The target is a YfiR family protein from Citrifermentans.

Target sequence: MKAAMVVNLSRYIEWPAEAFPRTGAPLQICSVGRGPFAAALEQYQGKTVLGHPLSLRRLATGDEPSECNVLVVSGIEKRYLAGVLELARRRGVLTVGDIPDFARFGGIIGLVENEGRVRFEINLKAAQQSRVKISSQLLKLAKLTREGDQ

Starting minibinder: MLSKEEKEEFIEFVAGFVKTHSEDIAEEIKKNPNFLLEILTVMMNLYGVPYDEKKLEKYSPKVIEKFLKKVNGDIEITEEDVKEALKLFFKD

Predicted starting complex, target first:
Amino acid sequence: MKAAMVVNLSRYIEWPAEAFPRTGAPLQICSVGRGPFAAALEQYQGKTVLGHPLSLRRLATGDEPSECNVLVVSGIEKRYLAGVLELARRRGVLTVGDIPDFARFGGIIGLVENEGRVRFEINLKAAQQSRVKISSQLLKLAKLTREGDQ
Amino acid sequence: MLSKEEKEEFIEFVAGFVKTHSEDIAEEIKKNPNFLLEILTVMMNLYGVPYDEKKLEKYSPKVIEKFLKKVNGDIEITEEDVKEALKLFFKD
């Protein structure tokens, strides 16, 4: 379920022109960490979203997320989270993670599982500092799920 | 594409989400009567739940009116209200 949600949420992201230099350019989904979330994403290799074939790539925690449209963060130890998010922030990359309090720690979109259910948490400040814009439709959802301020 | 079990899990989740945020949703509906319907549509899209666009267009006015009447009357939008609305929109 979480993997499909990452793929589907891309429809609610306004990507900069540089993200897709040509018609049909791939949507690059990078992942950091181990576990079933990263594995489930691999089954989407080559499927198409909004005219973009999906391309999946695994990264180590210290790797720069260069050329990534989305960085999925899952199954890493909490001590590595800040460093991973800082590398992504420097590149303005959309971050999605299922780590507890992901959005609170500066991730853009958290997929939080509680009692077998997945919720969205969105950090608007982190999104504003990124190279992407969140659509007005997704922002309506974000009003309900925001942690801390407002 | 979704199994019966997966659709039911989605329905339960969205109903619980609306219950959890019921006061904030009520405030938003006062400002925008379409608010909750818009949220439900976004969630169906995000979760990959197919819905029938003709059913959505057909039933949306009645669903919106029901939500608005409840909010204006200080009546809680229940989990059952949300479940009924979602089931109206699903693709057969």

All structures and binding outcomes here come from computed predictions, not measurements.

## Variant 1: position 21

The predicted effect of H21R on binding is positive, and this variant becomes the incumbent. In the binder's first helix, arginine does what histidine did, packing against target Leu144 and hydrogen-bonding to its backbone. The contacts therefore leave the gain unexplained.

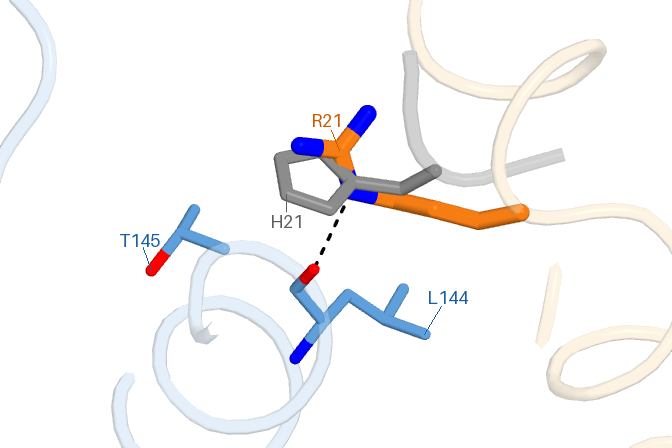
H21R beside target Leu144 and Thr145, with the old side chain in gray, the new in orange and target residues in blue. Only one of the repeated predictions is pictured each time, with dashes for its possible hydrogen bonds; the discussion ignores those that don't recur across predictions.

## Variant 2: positions 10, 21 and 38

When F10I, R21G and E38K are introduced into the incumbent, predicted binding declines sharply, and no reliable complex emerges. Glycine removes the side chain that held target Leu144, while lysine puts a positive charge where binder Glu38 paired with target Lys140. Either could be costly; binder Phe10 only grazed the target.

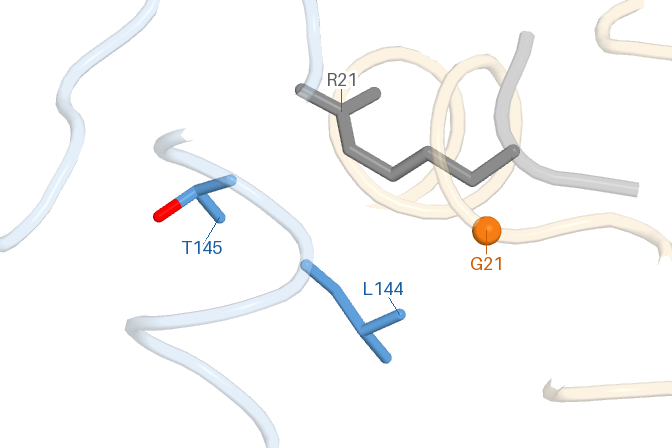
R21G beside target Leu144 and Thr145.

## Variant 3: positions 6, 35 and 39

Relative to the incumbent, E6Y, F35L and I39K make the modelled interaction much weaker. In the second helix, binder Phe35 and Ile39 covered target Lys140 and Leu144, with Ile39 also reaching Leu141. Their replacements make only glancing contact, the binder shifts, and its first helix loses packing on both leucines. A charge at 39 probably suits this greasy patch poorly, though position 6 also loses a backbone hydrogen bond to target Arg117.

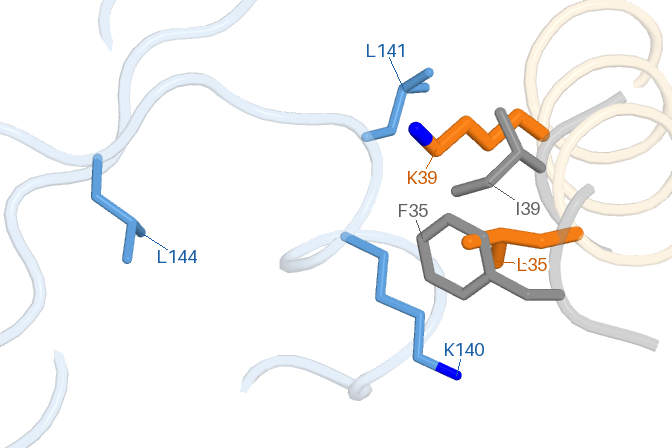
I39K and F35L near target Lys140, Leu141 and Leu144.

## Variant 4: position 41

Versus the incumbent, the T41M variant is predicted to bind about equally well, and it is not kept. Threonine had no lasting target contact, and methionine merely brushes target Tyr12, apparently too little to matter.

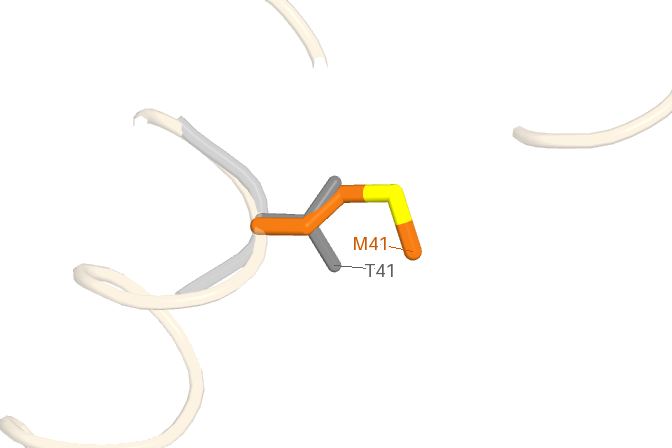
T41M, with no target residue close enough to draw.

## Variant 5: positions 1 and 24

For this binder, M1S with D24K is predicted to help binding, and both edits carry forward. Position 1 stays clear of the target. Binder Lys24 packs on target Leu144, which aspartate hardly reached, and binder Asn45 gains a backbone hydrogen bond to target Asn8. Lysine's long hydrocarbon stem plausibly covers the leucine better, although that edit is not tested alone.

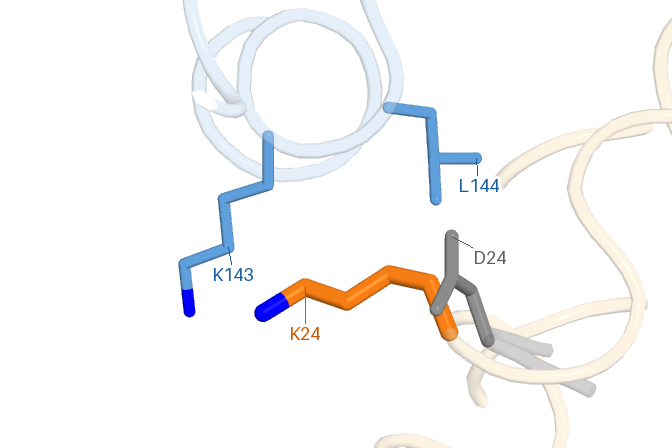
D24K beside target Lys143 and Leu144.

## Variant 6: positions 24, 32 and 47

The computed effect of K24L, N32A and Y47I on binding is negative, so the incumbent stays. Leucine still packs on target Leu144, and alanine gives up only a faint contact with target Lys140. Isoleucine at 47 packs on target Met1 and Met5 but lacks the hydroxyl for tyrosine's hydrogen bond to the backbone of target Val118. That loss is a likely contributor.

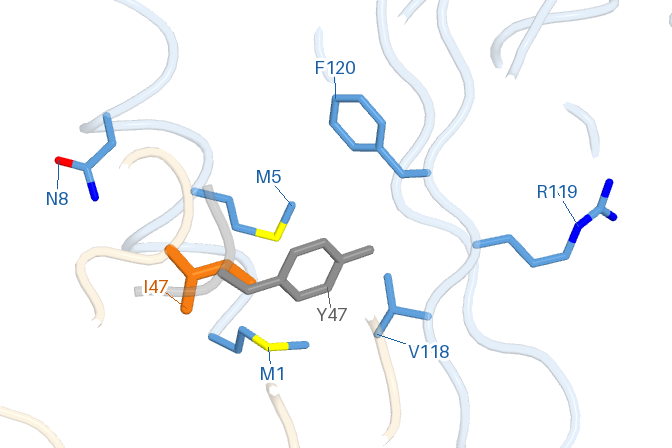
Y47I near target Met1, Met5 and Val118.

## Variant 7: positions 42, 43 and 46

When V42F, M43Q and L46D enter the incumbent, expected binding falls steeply, with no dependable placement of the binder. Binder Val42 lay against target Tyr12 and Gln137, Met43 against Leu141, and Leu46 against Asn8, Leu9, Tyr12 and Phe120. Extra bulk, polarity and charge arriving together probably disrupt this largely hydrophobic surface.

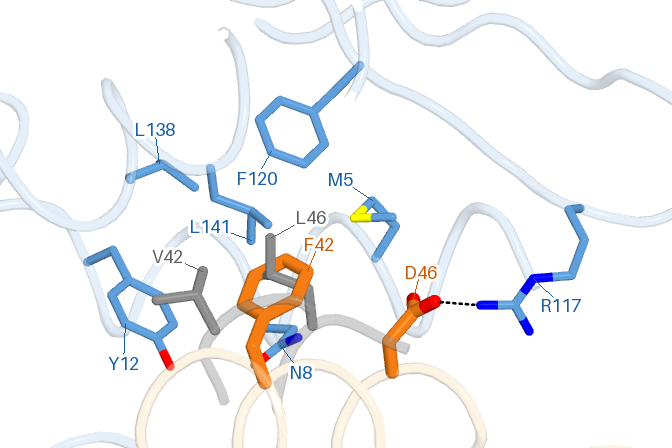
V42F and L46D near target Asn8, Tyr12, Phe120 and Leu141.

## Variant 8: positions 16, 35 and 42

Relative to the incumbent, G16E, F35Y and V42T make the predicted interaction stronger, and all are kept. The direct changes are modest: binder Glu16 grazes target Arg117, Tyr35 keeps target Lys140 but loses Leu144, and Thr42 keeps target Tyr12 but loses Gln137.

Elsewhere, binder Arg21 adds a hydrogen bond to the backbone of target Thr145 and packs on Gly148, while binder Lys24 reaches target Glu147. Replacing glycine may steady the first helix, but no edit can be credited individually.

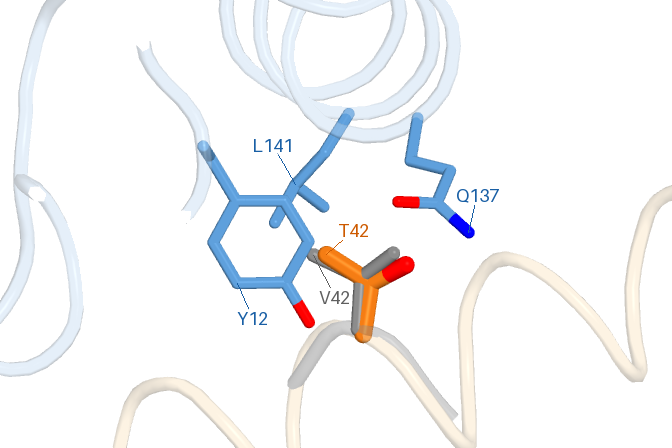
V42T near target Tyr12, Gln137 and Leu141.

## Variant 9: positions 21 and 38

Versus the incumbent, the R21Y and E38R variant is predicted to be much the weaker binder. Tyrosine packs on target Leu144 and Thr145 but loses arginine's hydrogen bonds to their backbones and its salt bridge with target Asp149. Binder Arg38 forfeits the salt bridge with target Lys140. Packing alone seems a poor substitute for these polar links.

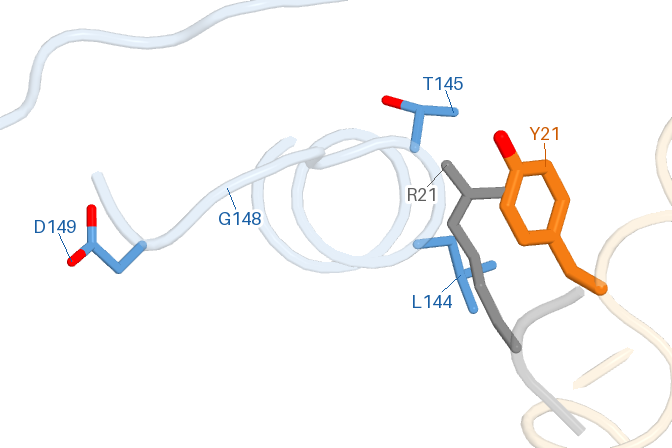
R21Y beside target Leu144, Thr145, Gly148 and Asp149.

## Variant 10: positions 6 and 25

For this binder, E6F with I25Y greatly hinders predicted binding. Position 6 has no stable contact before or after. Binder Ile25 packed on target Leu144, whereas tyrosine does not, and binder Arg21 loses target Thr145 and Gly148. The larger ring may fit badly and unsettle its neighbors.

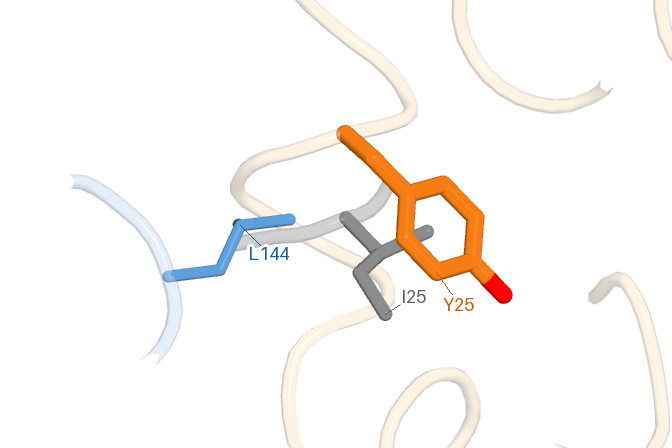
I25Y beside target Leu144.

## Variant 11: positions 21 and 42

The modelled effect of R21F and T42F on binding is strongly negative, and the complex cannot be placed with confidence. Phenylalanine cannot supply the side-chain hydrogen bonds or charge of binder Arg21. At 42, a ring may crowd target Tyr12, where the smaller valine and threonine both fit.

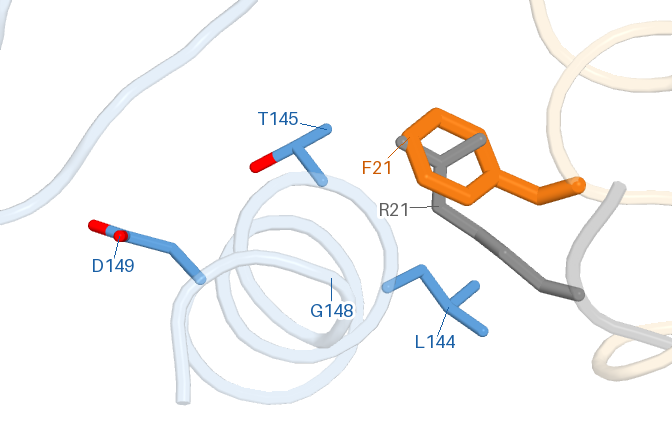
R21F beside target Leu144, Thr145, Gly148 and Asp149.

## Variant 12: positions 13, 16 and 46

When F13Y, E16D and L46R are introduced, computed binding declines severely, leaving no trustworthy structure. Binder Phe13 rested on target Arg117 and Arg119, and Glu16 had little contact. The likeliest problem is arginine at 46, which would bring a charge against hydrophobic target Leu9 and Phe120.

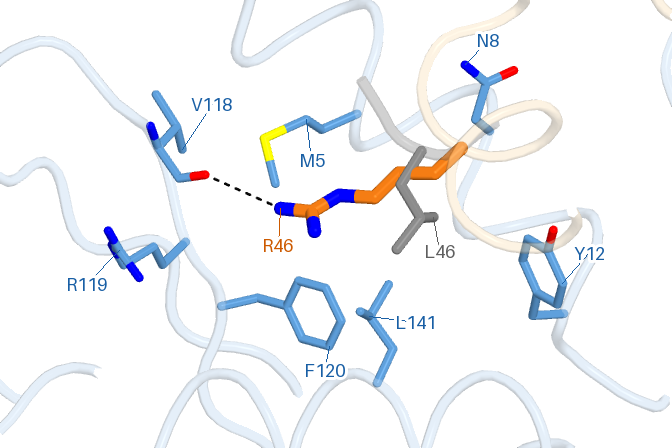
L46R near target Asn8, Tyr12 and Phe120.

## Variant 13: positions 5 and 71

Relative to the incumbent, E5K and V71A leave the predicted interaction essentially unchanged, and neither is kept. These binder positions, in the first and third helices, make no persistent target contact with either side chain.

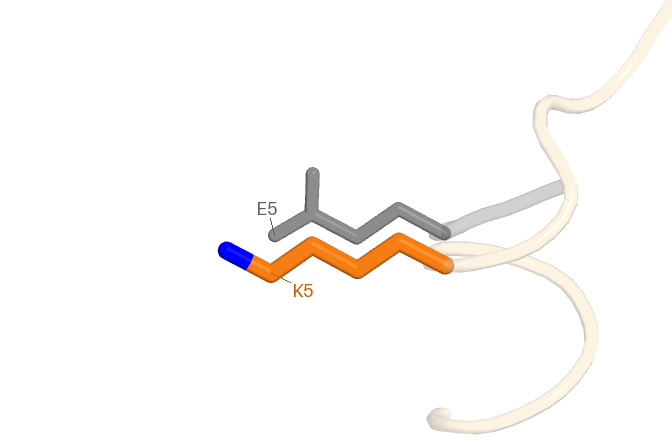
E5K, with no target residue near enough to draw.

## Variant 14: positions 21, 38 and 46

Versus the incumbent, the R21S, E38D and L46M variant is expected to bind far more weakly. Binder Asp38 preserves the salt bridge with target Lys140, and Met46 retains most of leucine's contacts. Serine at 21, however, scarcely reaches target Leu144 and loses all of arginine's other contacts, making it the leading suspect.

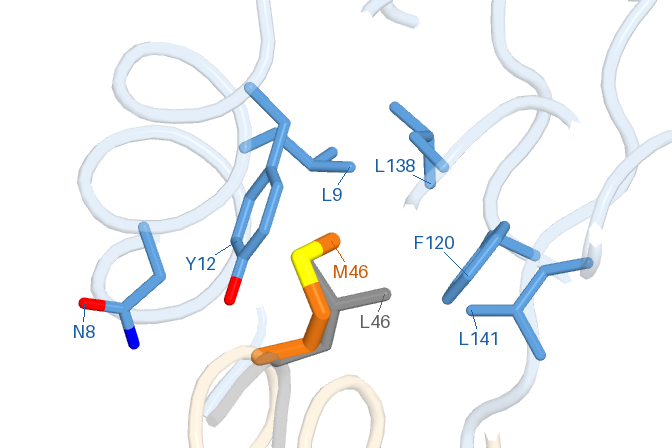
L46M near target Asn8, Leu9, Tyr12 and Phe120.

## Variant 15: position 16

For this binder, E16I is predicted to be roughly binding-neutral, so glutamate stays. Isoleucine drops the marginal contact with target Arg117, suggesting that this contact contributes little.

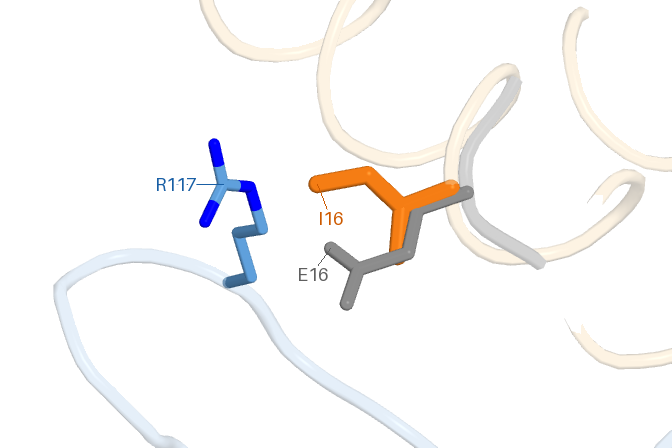
E16I near target Arg117.

## Variant 16: positions 21, 35 and 46

The predicted effect of R21Y, Y35W and L46A on binding is heavily negative, and no credible arrangement is found. Binder Arg21 is lost again, tryptophan adds bulk beside target Lys140, and alanine is probably too short to cover target Leu9, Tyr12 and Phe120. Their separate costs are unknown.

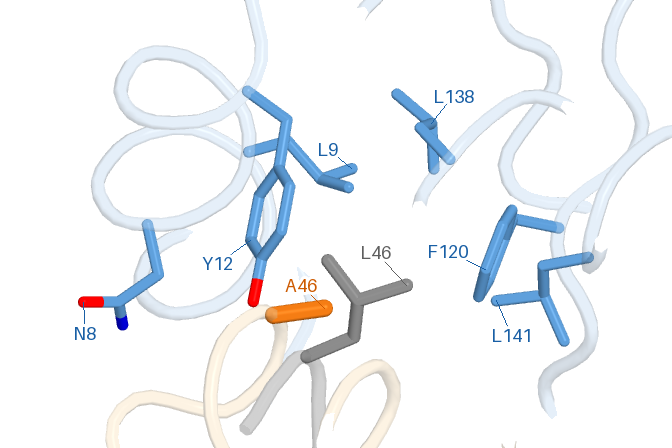
L46A near target Leu9, Tyr12 and Phe120.

## Variant 17: positions 17 and 38

When F17M and E38Q are introduced, modelled binding holds about steady, and the incumbent remains. Methionine keeps target Leu144 but loses Leu141 and Thr145, which binder Thr42 and Arg21 respectively now pack against, perhaps compensating. Glutamine hydrogen-bonds to target Lys140, so a full negative charge at 38 seems dispensable here.

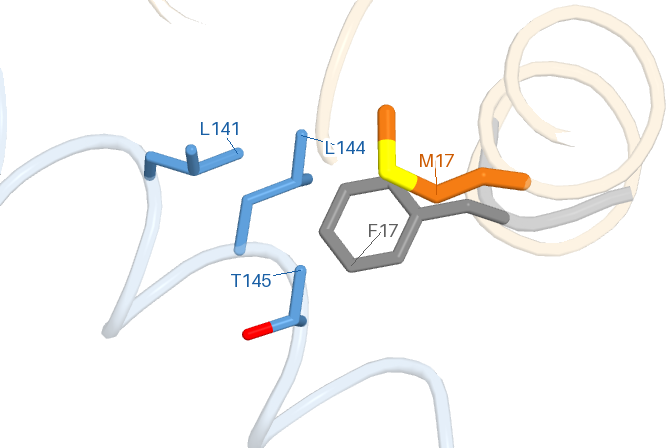
F17M beside target Leu141, Leu144 and Thr145.

## Variant 18: positions 46 and 79

Relative to the incumbent, L46Y and E79K make the predicted interaction stronger, and both are kept. Binder Tyr46 retains packing on target Leu9 and Phe120 and the backbone hydrogen bond to Asn8. It trades packing on target Asn8 and Tyr12 for Met5, and adds a hydrogen bond to the backbone of Val118. Binder Lys24 also gains a salt bridge with target Glu147.

Binder Lys79, in the fourth helix, has no steady target contact. Tyrosine is thus the likelier cause, offering a hydrophobic ring with a polar tip, although it is not tested alone.

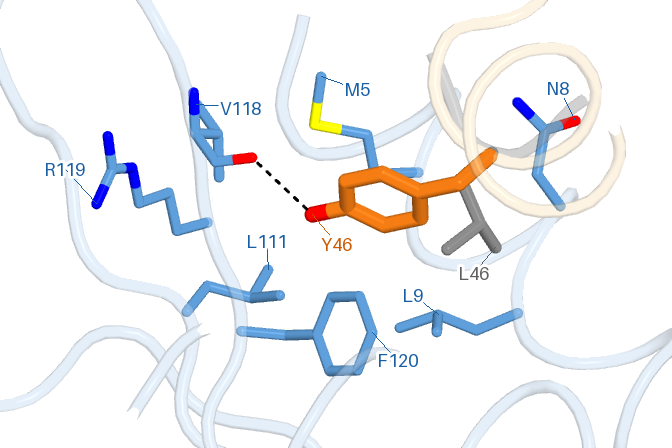
L46Y near target Met5, Leu9, Val118 and Phe120.

## What the target wants

The best design combines H21R, M1S, D24K, G16E, F35Y, V42T, L46Y and E79K. It has a confidently modelled interface and far better predicted binding than the start.

Final sequence: SLSKEEKEEFIEFVAEFVKTRSEKIAEEIKKNPNYLLEILTTMMNYYGVPYDEKKLEKYSPKVIEKFLKKVNGDIEITKEDVKEALKLFFKD

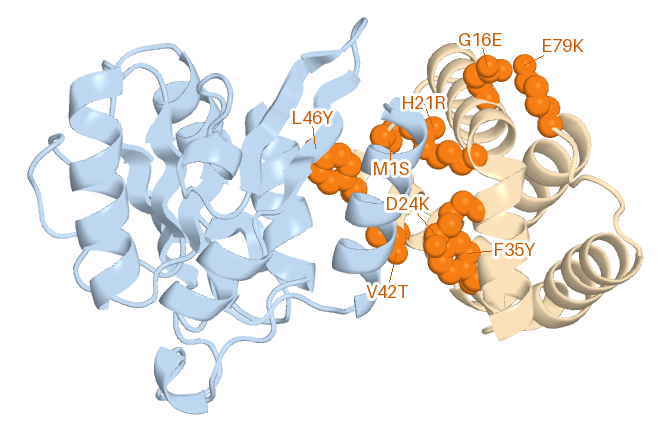
The final complex, with the target pale blue, the binder pale orange and side chains that differ from the start as orange spheres.

The predictions favor hydrophobic cover for target Leu141 and Leu144, supplied by binder Phe17, Ile25, Ile39 and Met43, with help from the stem of Lys24. Beside that patch, they favor arginine at 21, which reaches the backbones of target Leu144 and Thr145 and pairs with Asp149.

Along the second helix, they favor tyrosine or phenylalanine at 35, glutamate or glutamine at 38 facing target Lys140, and a compact residue at 42 against target Tyr12. Tyrosines at 46 and 47 suit the surface around target Met5 and Phe120, both hydrogen-bonding to the Val118 backbone.

The predictions argue against replacing Arg21, putting a positive charge at 38 or 39, placing aromatic rings at 25 or 42, and making 46 charged or very small. These warnings all come from variants with several edits, so each is an inference about which change did the damage.